# Editing an antibody Fv against a DUF2835 domain-containing protein

The starting design is an antibody Fv whose heavy and light variable domains sit against a largely basic surface of a DUF2835 domain-containing protein from Gammaproteobacteria. All structures and binding effects described here are computed, and none has been measured.

Target sequence: MLNEVRFGLRISAEEYLRYYRGQARDALVTATDGRKVRFPAAALRRHVTREGISGFFVLRYDNRGKFHSLEREA

Starting design: VH: QVQLVQSGAEVKKPGASVKVSCKASGYTFTDYEYHWVRQAPGQGLEWMGYINFDDGDTKYNEKFKGKATMTSDTSASTAYMELSSLRSDDTAVYYCAREGESVTDYEDYWGQGTTVTVSS VL: DIVMTQSPSTLSASVGDRVTITCKASQSVSDRLAWYQQKPGKAPKLLISDADTLQSGVPSRFSGSGSGTEFTLTISSLQPDDFATYFCQQSLLVPFTFGQGTKLEIK

Here is the predicted structure of the unmutated complex.
Amino acid sequence: MLNEVRFGLRISAEEYLRYYRGQARDALVTATDGRKVRFPAAALRRHVTREGISGFFVLRYDNRGKFHSLEREA
Amino acid sequence: QVQLVQSGAEVKKPGASVKVSCKASGYTFTDYEYHWVRQAPGQGLEWMGYINFDDGDTKYNEKFKGKATMTSDTSASTAYMELSSLRSDDTAVYYCAREGESVTDYEDYWGQGTTVTVSS
Amino acid sequence: DIVMTQSPSTLSASVGDRVTITCKASQSVSDRLAWYQQKPGKAPKLLISDADTLQSGVPSRFSGSGSGTEFTLTISSLQPDDFATYFCQQSLLVPFTFGQGTKLEIK
């Protein structure tokens, strides 16, 4: 059974290249329910475009809290 | 409860090597990152690198590349750090620390430290 | 490397005092700042993660604030158990550097 948490992201292309491609290990976001959650920065890679990353996302994790997936929802 | 127990103090001569162990006990051993941190006598803390127990992935502080080698043995629930070509300025307490991969609940556990003394 | 600079290096205070320790980063670390307490001969103990998240079992007199380049650790009413050395650490970019430490002593 996977748990879900949702948040919006807005990361410029410059910010992604400077911090999240190869240097930062994880990303930290505030979910819609107010909790801070962290996940591997590598999970952002498949969502980056020429304009960076922008959208609404669902993060799925298992009952031990281990990261499973990050998917765009809108 | 998670506990990290490190190997005992070591006294080494310059040029030797030493392998410090960090044995984890508790419920889940294989899904965590283990960090190594050193503290020279009377000095602050210095991050050395981490190893992921699950897949063996490593990230080193560039300062310690070639000096430190981090490995793991999942069947023994043990992380290792080997220091090569020891010099007197490698004298320090070396800590292992576990950082969990939980997206919602940050966890942080530290071993008791291993003193490595390098002297003639 | 991101340089973390703490101030003051040494702080003398009395039981019951409100104390504040600052940590400045050489570039933004967002919220990726932790505070540790270390007593002589012991491993560091995590107090605050992600700039302001109090760890389980840590007394509520401890609080953290800040983001970007400037962070504070506050002890609202100092207790005898709080005399120790305090370190900040950033965890945004490898290497995950520590501040040089702040020694909190009895006045």
């Amino acid at each position: 059974m996977l748990n879900e948490v949702r948040f919006g992201l807005r990361i410029s292309a410059e910010e992604y290249l400077r911090y999240y491609r190869g240097q930062a290990r994880d990303a930290l976001v505030t979910a819609t329910d107010g909790r801070k959650v962290r996940f591997p920065a590598a999970a952002l890679r498949r969502h980056v475009t020429r304009e960076g990353i922008s959208g609404f996302f669902v993060l799925r994790y298992d009952n031990r809290g281990k990261f499973h997936s990050l998917e765009r929802e809108a | 409860q998670v506990q990290l127990v490190q190997s005992g103090a070591e006294v080494k001569k310059p040029g030797a090597s030493v392998k410090v162990s960090c044995k984890a006990s508790g419920y889940t051993f294989t899904d965590y990152e283990y960090h190594w941190v050193r503290q020279a006598p009377g000095q602050g803390l210095e991050w050395m690198g981490y190893i992921n127990f699950d897949d063996g992935d490593t990230k080193y502080n560039e300062k310690f590349k070639g000096k430190a080698t981090m490995t793991s043995d999942t069947s023994a629930s043990t992380a290792y750090m080997e220091l090569s070509s020891l010099r007197s300025d490698d004298t320090a307490v070396y800590y292992c620390a576990r950082e969990g991969e939980s997206v919602t609940d940050y966890e942080d556990y530290w071993g008791q430290g291993t003193t490595v003394t390098v002297s003639s | 490397d991101i340089v973390m600079t703490q101030s003051p290096s040494t702080l003398s205070a009395s039981v019951g005092d409100r104390v504040t320790i600052t940590c400045k980063a050489s570039q933004s670390v967002s919220d990726r700042l932790a505070w540790y307490q270390q007593k002589p001969g012991k491993a560091p103990k995590l107090l605050i993660s992600d700039a302001d998240t109090l760890q389980s079992g840590v007394p509520s007199r401890f609080s953290g604030s800040g983001s970007g380049t400037e962070f504070t650790l506050t002890i609202s009413s100092l207790q005898p158990d709080d005399f120790a050395t305090y370190f900040c650490q950033q965890s945004l970019l490898v290497p995950f550097t520590f501040g040089q430490g702040t020694k909190l002593e009895i006045k």

Residues are numbered sequentially along each chain. In CDR-H3, heavy V103 lies against target R38, L59, Y61 and F67, while heavy T104 meets target Y61 and heavy Y106 meets target R38. Heavy E33, Y50 and E99 gather around target R25, and heavy D31 and D54 pair with target K66. Light R32 rests on target D26 and L28, light D31, D50 and D52 face the target strand bearing K36 and R38, and light L92 and L93 cover target Y19.

## Heavy E33->D + heavy V103->Q

The candidate with heavy E33->D + heavy V103->Q is predicted to bind more weakly than the start, which remains the working design. Heavy E33 forms a salt bridge with target R25, and heavy V103 occupies a mostly hydrophobic patch. Aspartate may lack reach and glutamine may fit the patch poorly, but the candidate cannot be placed reliably, so its contacts are unknown.

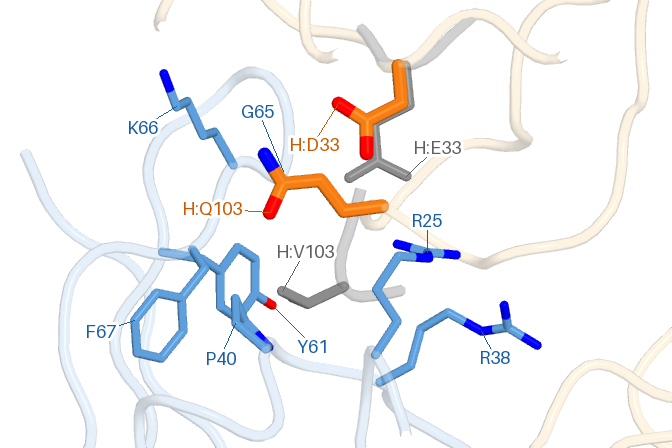
Heavy E33->D + heavy V103->Q laid onto the earlier pose near target R25, R38, Y61 and F67, with old side chains gray, new ones orange and target residues blue. In every panel, a dashed line is a polar contact in that particular model; the description keeps to bonds found in a majority of the models.

## Light V94->I

Light V94->I leaves predicted binding about the same and is not kept. Valine only grazes target Q23, whereas the larger isoleucine settles against it. Elsewhere, heavy E99 loses its salt bridge to target R38, which may offset the added packing.

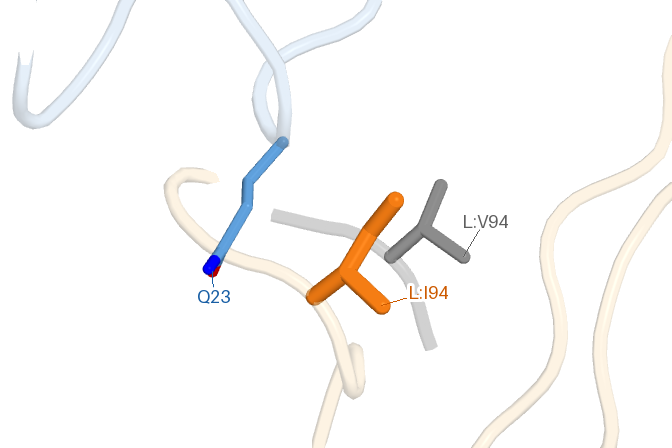
Light V94->I beside target Q23.

## Heavy D31->N + light R32->W

With heavy D31->N + light R32->W, the Fv is predicted to bind more tightly, and it becomes the working design. Light R32 holds target D26 through a salt bridge and a hydrogen bond to its backbone. Tryptophan gives these up and spreads across target D26, A27, L28 and R38, suggesting that a broad ring suits this strand surface.

Heavy N31 loses the aspartate's salt bridges to target R64 and K66, while heavy Y27 and F29 gain contact with target R64. The bridge from heavy E99 to target R38 also disappears. This comparison alone cannot divide the credit between the edits.

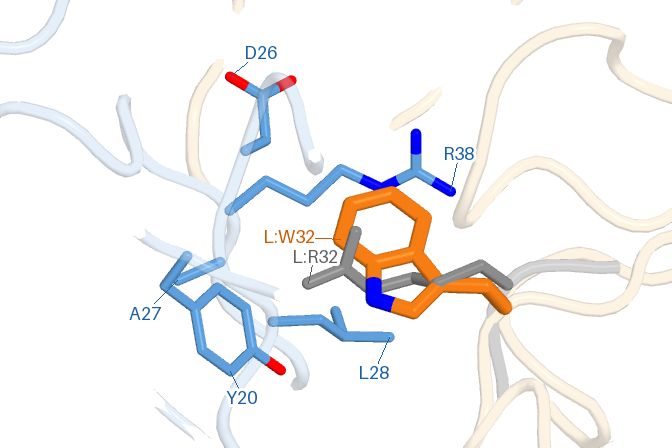
Light R32->W among target Y20, D26, A27, L28 and R38.

## Light L92->D

Light L92->D gives a candidate predicted to bind far more weakly, so leucine stays. Light L92 rests against Y19 in a target helix, and with aspartate there is no dependable model of the complex. A short, charged side chain is probably a poor substitute for nonpolar contact with an aromatic ring.

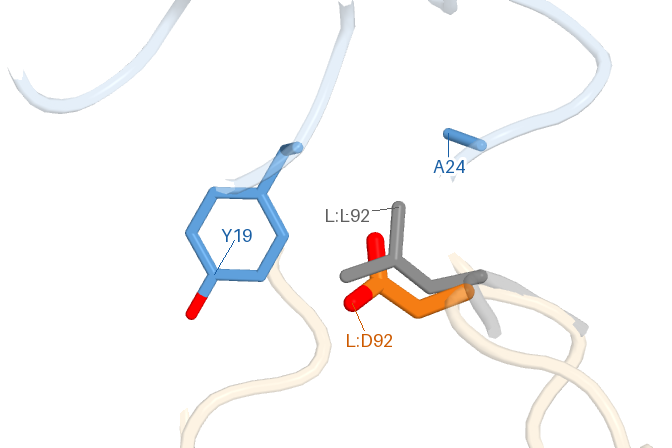
Light L92->D laid onto the earlier pose, beside target Y19 and A24.

## Heavy Y50->R + light T53->I

After heavy Y50->R + light T53->I, the Fv is predicted to bind far more weakly, and neither edit is kept. Heavy Y50 lies against target R25, while light T53 only brushes target K36. An arginine facing target R25 could be repelled, but the new pose is uncertain and the light-chain edit may contribute.

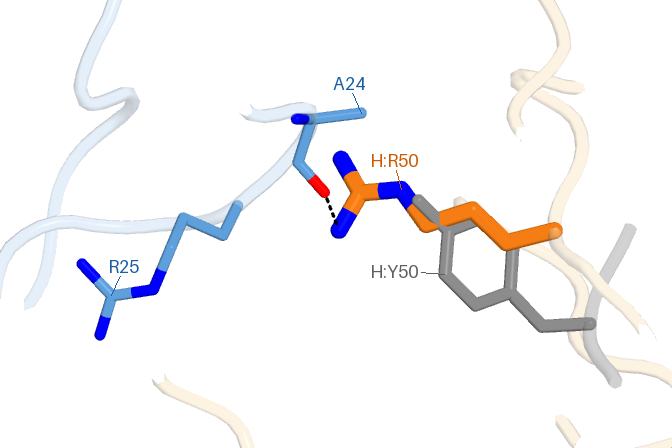
Heavy Y50->R near target A24 and R25.

## Heavy E33->G

The heavy E33->G candidate is predicted to bind far more weakly and is set aside. Glutamate offers target R25 both a packing surface and an opposite charge. Glycine offers neither and may also loosen the loop, although no trustworthy pose is available to show this.

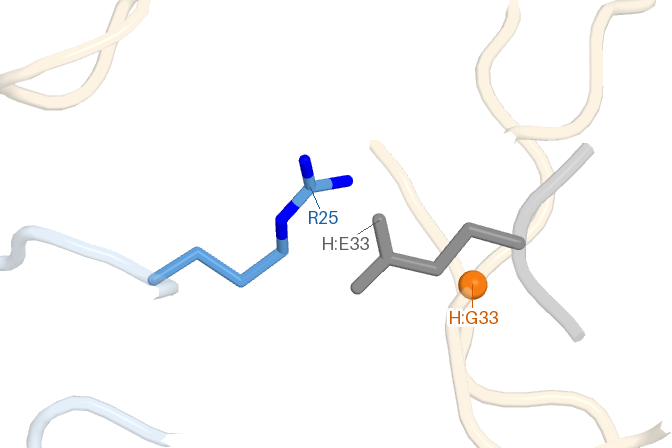
Heavy E33->G beside target R25.

## Light D50->Q + light L93->V

Combining light D50->Q + light L93->V produces an Fv predicted to bind far more weakly, so the working design stands. Light D50 contacts target L28 and K36 and forms a salt bridge with target R38, while light L93 lies on target Y19 and Q23. Glutamine removes the charge and valine shortens the reach. Either could matter, and the complex is too uncertain to tell which.

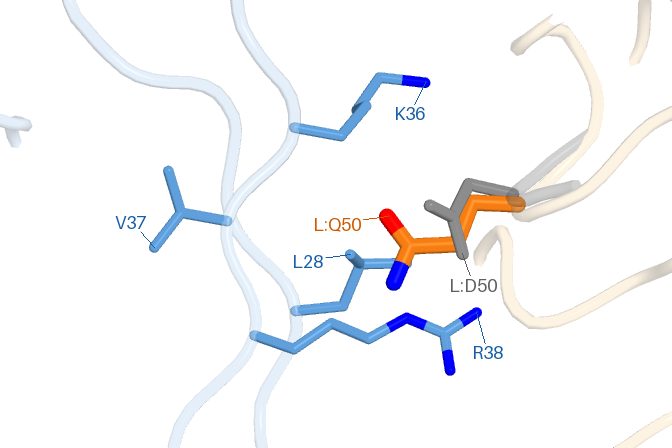
Light D50->Q laid onto the earlier pose near target L28, K36, V37 and R38.

## Heavy E33->Y + heavy G100->R

Together, heavy E33->Y + heavy G100->R yield an Fv predicted to bind far more tightly, and both enter the working design. Tyrosine loses the salt bridge to target R25 but stays against it, and aromatic rings generally pair well with arginine's flat, charged end. Heavy R100 just reaches target R64, whereas glycine has no lasting target contact.

Heavy E99 also regains its bridge to target R38, while heavy Y27 lets go of target R64. Neither edit is isolated, but heavy position 33 evidently need not be acidic.

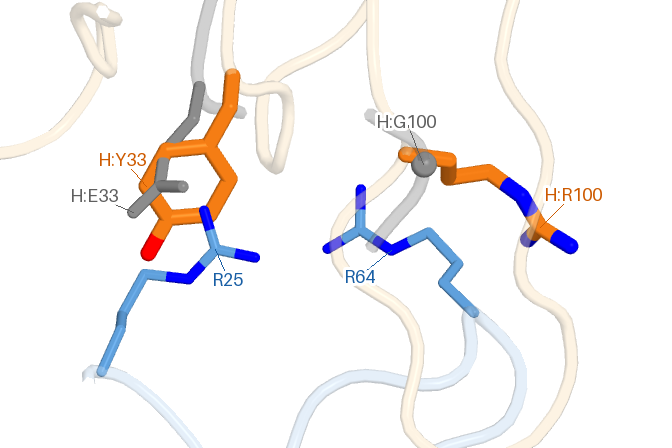
Heavy E33->Y + heavy G100->R with target R25 and R64.

## Heavy N31->D

Heavy N31->D makes little difference to predicted binding, and asparagine stays. Aspartate replaces simple contact with target K66 by salt bridges to target R64 and K66. Charge pairs on a loop may earn little once the cost of shedding water is paid. The result also suggests that light R32->W supplied the gain when paired with heavy D31->N, though the background has since changed.

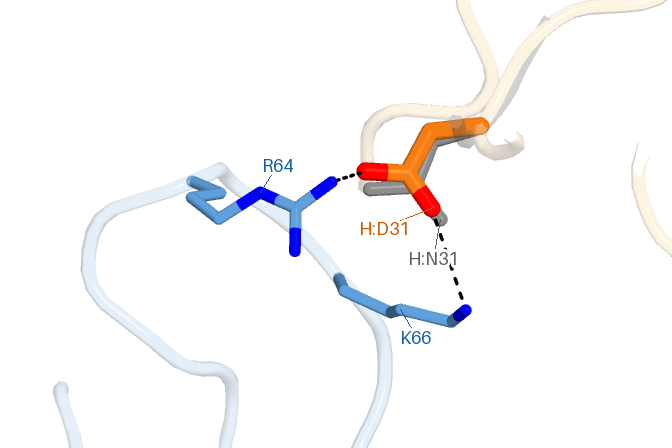
Heavy N31->D beside target R64 and K66.

## Light L93->T

With light L93->T, the candidate is predicted to bind more weakly and is dropped. Leucine spans target Y19, Q23 and A24, while the smaller, more polar threonine keeps only Q23. Lost nonpolar coverage is a likely cause. Farther away, heavy D54 gains a salt bridge to target K66 and heavy E99 loses one to target R38.

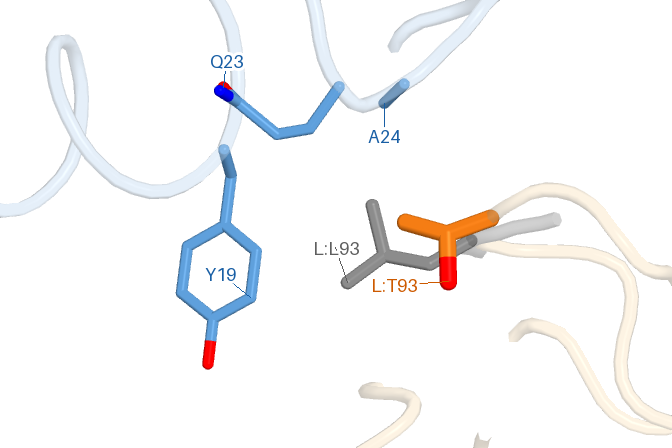
Light L93->T near target Y19, Q23 and A24.

## Heavy S102->L + heavy V103->Y

The Fv carrying heavy S102->L + heavy V103->Y is predicted to bind far more weakly and is not adopted. Heavy position 102 only skims the target with either residue. Heavy V103 nestles against target V37, L59, Y61 and F67, and its backbone hydrogen-bonds to the backbones of target R38 and G65.

Tyrosine touches more of the target, including F39 and P40, and bonds to the backbone of target F67. However, the bond to target G65 is lost, and heavy T104 leaves target Y61. The ring may be too bulky for the loop to seat properly, though leucine could share the blame.

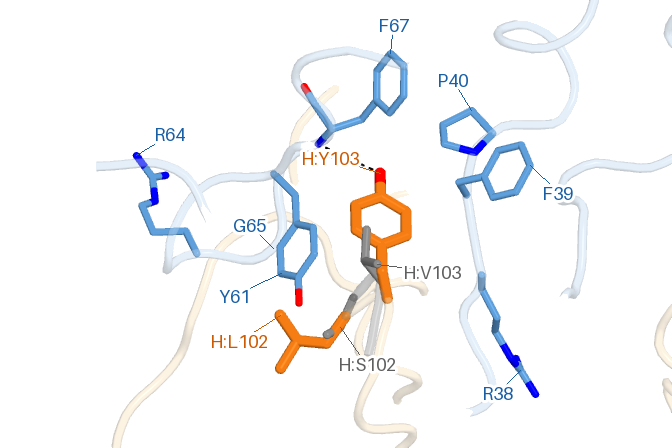
Heavy S102->L + heavy V103->Y among target R38, F39, P40, Y61, G65 and F67.

## Light D50->P

Light D50->P gives an Fv predicted to bind more tightly, and proline joins the working design. It keeps the aspartate's contact with target L28 and K36 but gives up a backbone hydrogen bond to K36 and the salt bridge to target R38. That arginine now bonds to the backbones of heavy R100, S102 and D105.

Proline may shape the light loop in a way that lets CDR-H3 enclose target R38. Removing the charge may not be enough, since the candidate with glutamine here fares poorly, albeit with a second edit.

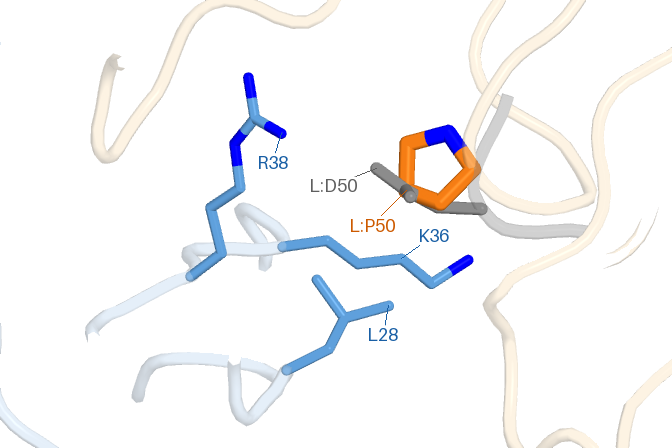
Light D50->P beside target L28, K36 and R38.

## Heavy S102->Y + heavy Y106->E

After heavy S102->Y + heavy Y106->E, the candidate is predicted to bind far more weakly, and both edits are discarded. Heavy Y106 covers target L28, K36 and R38 and hydrogen-bonds to the target backbone at K36 and V37. Glutamate makes no lasting contact, despite the positive charges nearby.

The new heavy Y102 reaches target L28 and R38 but loses serine's backbone bond to R38. Heavy V103 also loses both backbone bonds and its contact with target L59, and heavy E99 comes close to the like charge of target D26. The pair appears to unseat much of CDR-H3.

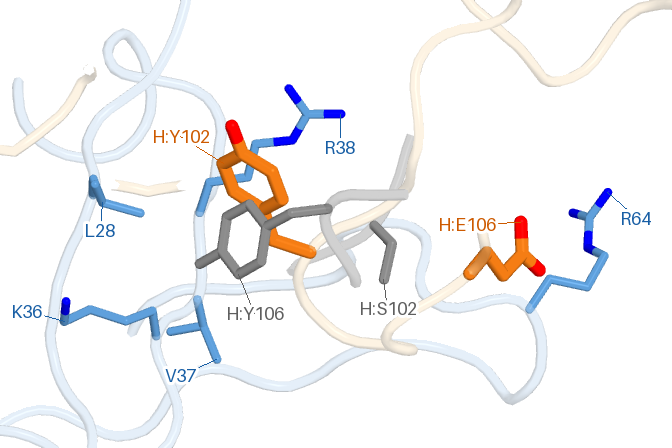
Heavy S102->Y + heavy Y106->E near target L28, K36, V37 and R38, with the old binder laid onto the new pose.

## Heavy D57->Q + light D31->Q

Heavy D57->Q + light D31->Q leaves predicted binding essentially unchanged, and neither is carried forward. Heavy position 57 has no persistent contact with the target in either form. Light Q31 trades a salt bridge with target K36 for a hydrogen bond and packing against the same lysine, apparently an even exchange.

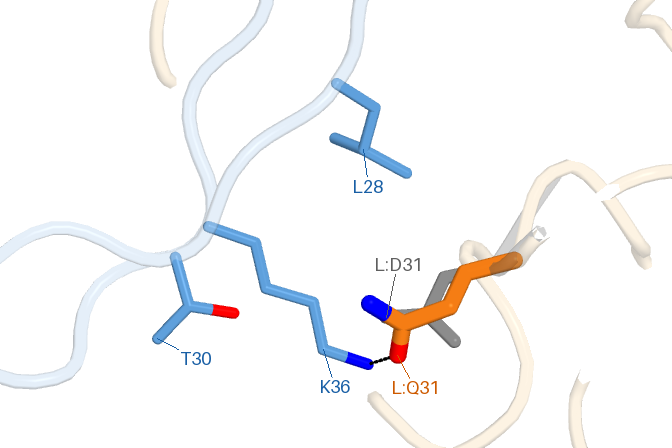
Light D31->Q near target L28, T30 and K36.

## Heavy Y33->N + light D52->S

With heavy Y33->N + light D52->S, the Fv is predicted to bind far more weakly, so the working design is retained. Asparagine scarcely reaches target R25, against which tyrosine rests, and serine loses the aspartate's salt bridge to target K36. Both losses may count. The first fits a pattern, since the candidates with aspartate or glycine at heavy position 33 also fall behind.

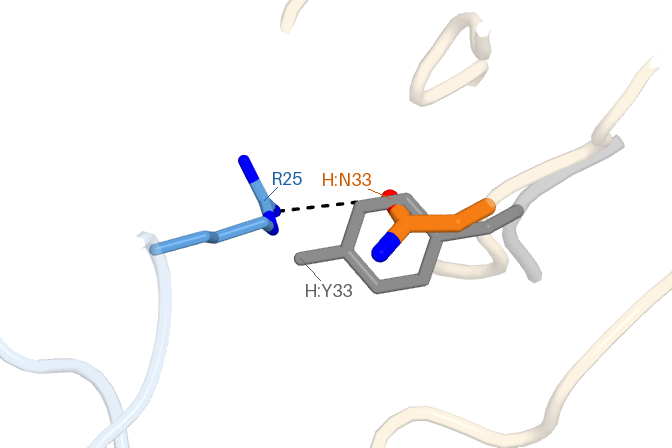
Heavy Y33->N beside target R25.

## Heavy Y50->P + heavy S102->A

The heavy Y50->P + heavy S102->A candidate is predicted to bind far more weakly and is set aside. Alanine preserves serine's backbone bond to target R38 and adds contact with target G65. Proline loses the tyrosine's contact with target R25, and heavy E99 loses its bridge to that arginine.

Heavy I51 and F53 now meet target R25, while heavy T104 leaves target Y61 and heavy Y106 leaves target L28. Disruption by proline seems the likelier cause, but the edits are not tested separately.

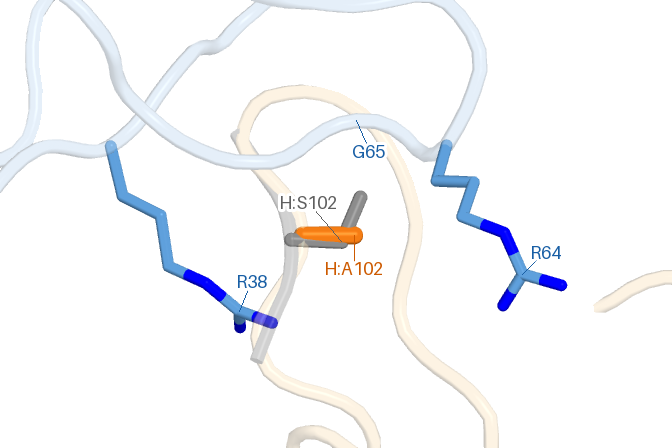
Heavy S102->A near target R38, R64 and G65.

## Heavy V103->W + heavy Y106->E

Heavy V103->W + heavy Y106->E results in an Fv predicted to bind far more weakly, and it is not kept. The modelled pose changes: tryptophan lies against target R50 instead of the valine's hydrophobic patch, and glutamate retains none of the tyrosine's hold on the target strands. Altering both CDR-H3 anchors probably leaves too little to maintain the earlier arrangement.

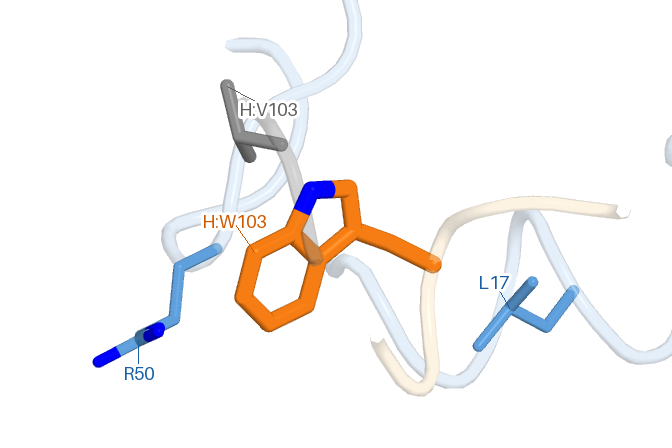
Heavy V103->W near target L17 and R50, with the old binder laid onto the new pose.

## Light D31->S

Light D31->S is about neutral for predicted binding, so aspartate remains. Serine gives up the salt bridge to target K36 and makes only glancing contact with target L28 and K36. As with glutamine here, the bridge appears dispensable, perhaps because light D52 pairs with the same lysine.

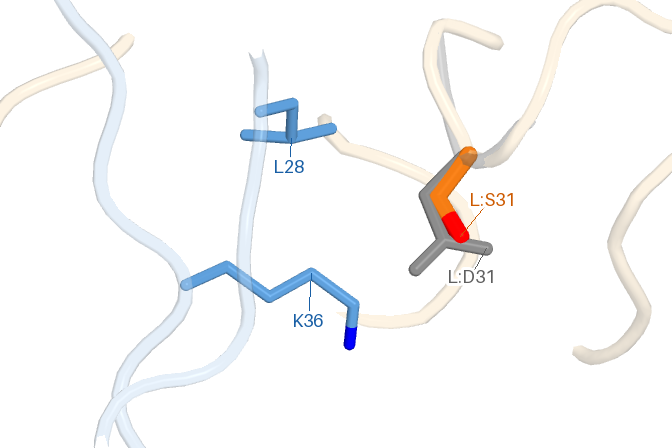
Light D31->S beside target L28 and K36.

## The final design

The best design of the series carries heavy D31->N + heavy E33->Y + heavy G100->R + light R32->W + light D50->P. It is predicted to bind far more tightly than the start, and its interface is modelled with confidence.

Final design: VH: QVQLVQSGAEVKKPGASVKVSCKASGYTFTNYYYHWVRQAPGQGLEWMGYINFDDGDTKYNEKFKGKATMTSDTSASTAYMELSSLRSDDTAVYYCARERESVTDYEDYWGQGTTVTVSS VL: DIVMTQSPSTLSASVGDRVTITCKASQSVSDWLAWYQQKPGKAPKLLISPADTLQSGVPSRFSGSGSGTEFTLTISSLQPDDFATYFCQQSLLVPFTFGQGTKLEIK

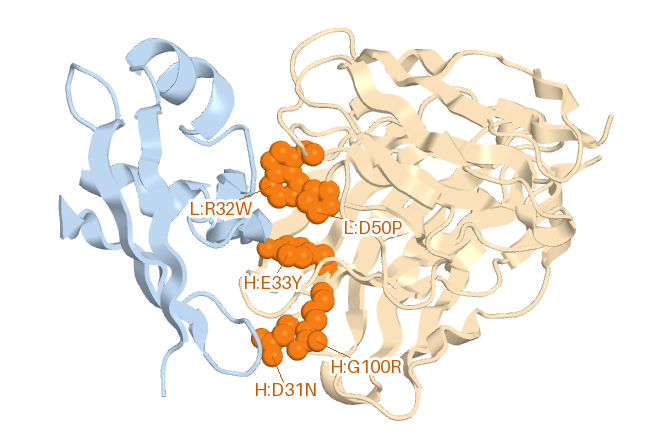
The whole final complex, with the target pale blue, the binder pale orange and side chains that differ from the start as orange spheres.

## What the target wants from a binder

The predictions favor a closely seated CDR-H3. A compact, nonpolar valine at heavy 103 fits against target V37, L59, Y61 and F67, tyrosine at heavy 106 lies along the target strands, and the loop's backbone gathers around target R38. At target R25, they favor tyrosines at heavy 33 and 50, with heavy E99 supplying a negative charge to both arginines. On the light chain, they favor tryptophan at 32 and proline at 50 over target L28, and leucines at 92 and 93 over target Y19.

The same predictions argue against short side chains at heavy 33 and small polar ones at light 92 or 93. Paired edits also cast doubt on polar or bulky residues at heavy 103 and on replacing the tyrosines at heavy 50 and 106. Although the target surface is basic, salt bridges from position 31 of either chain add little to predicted binding, so packing and backbone hydrogen bonds are best not traded for extra charge pairs.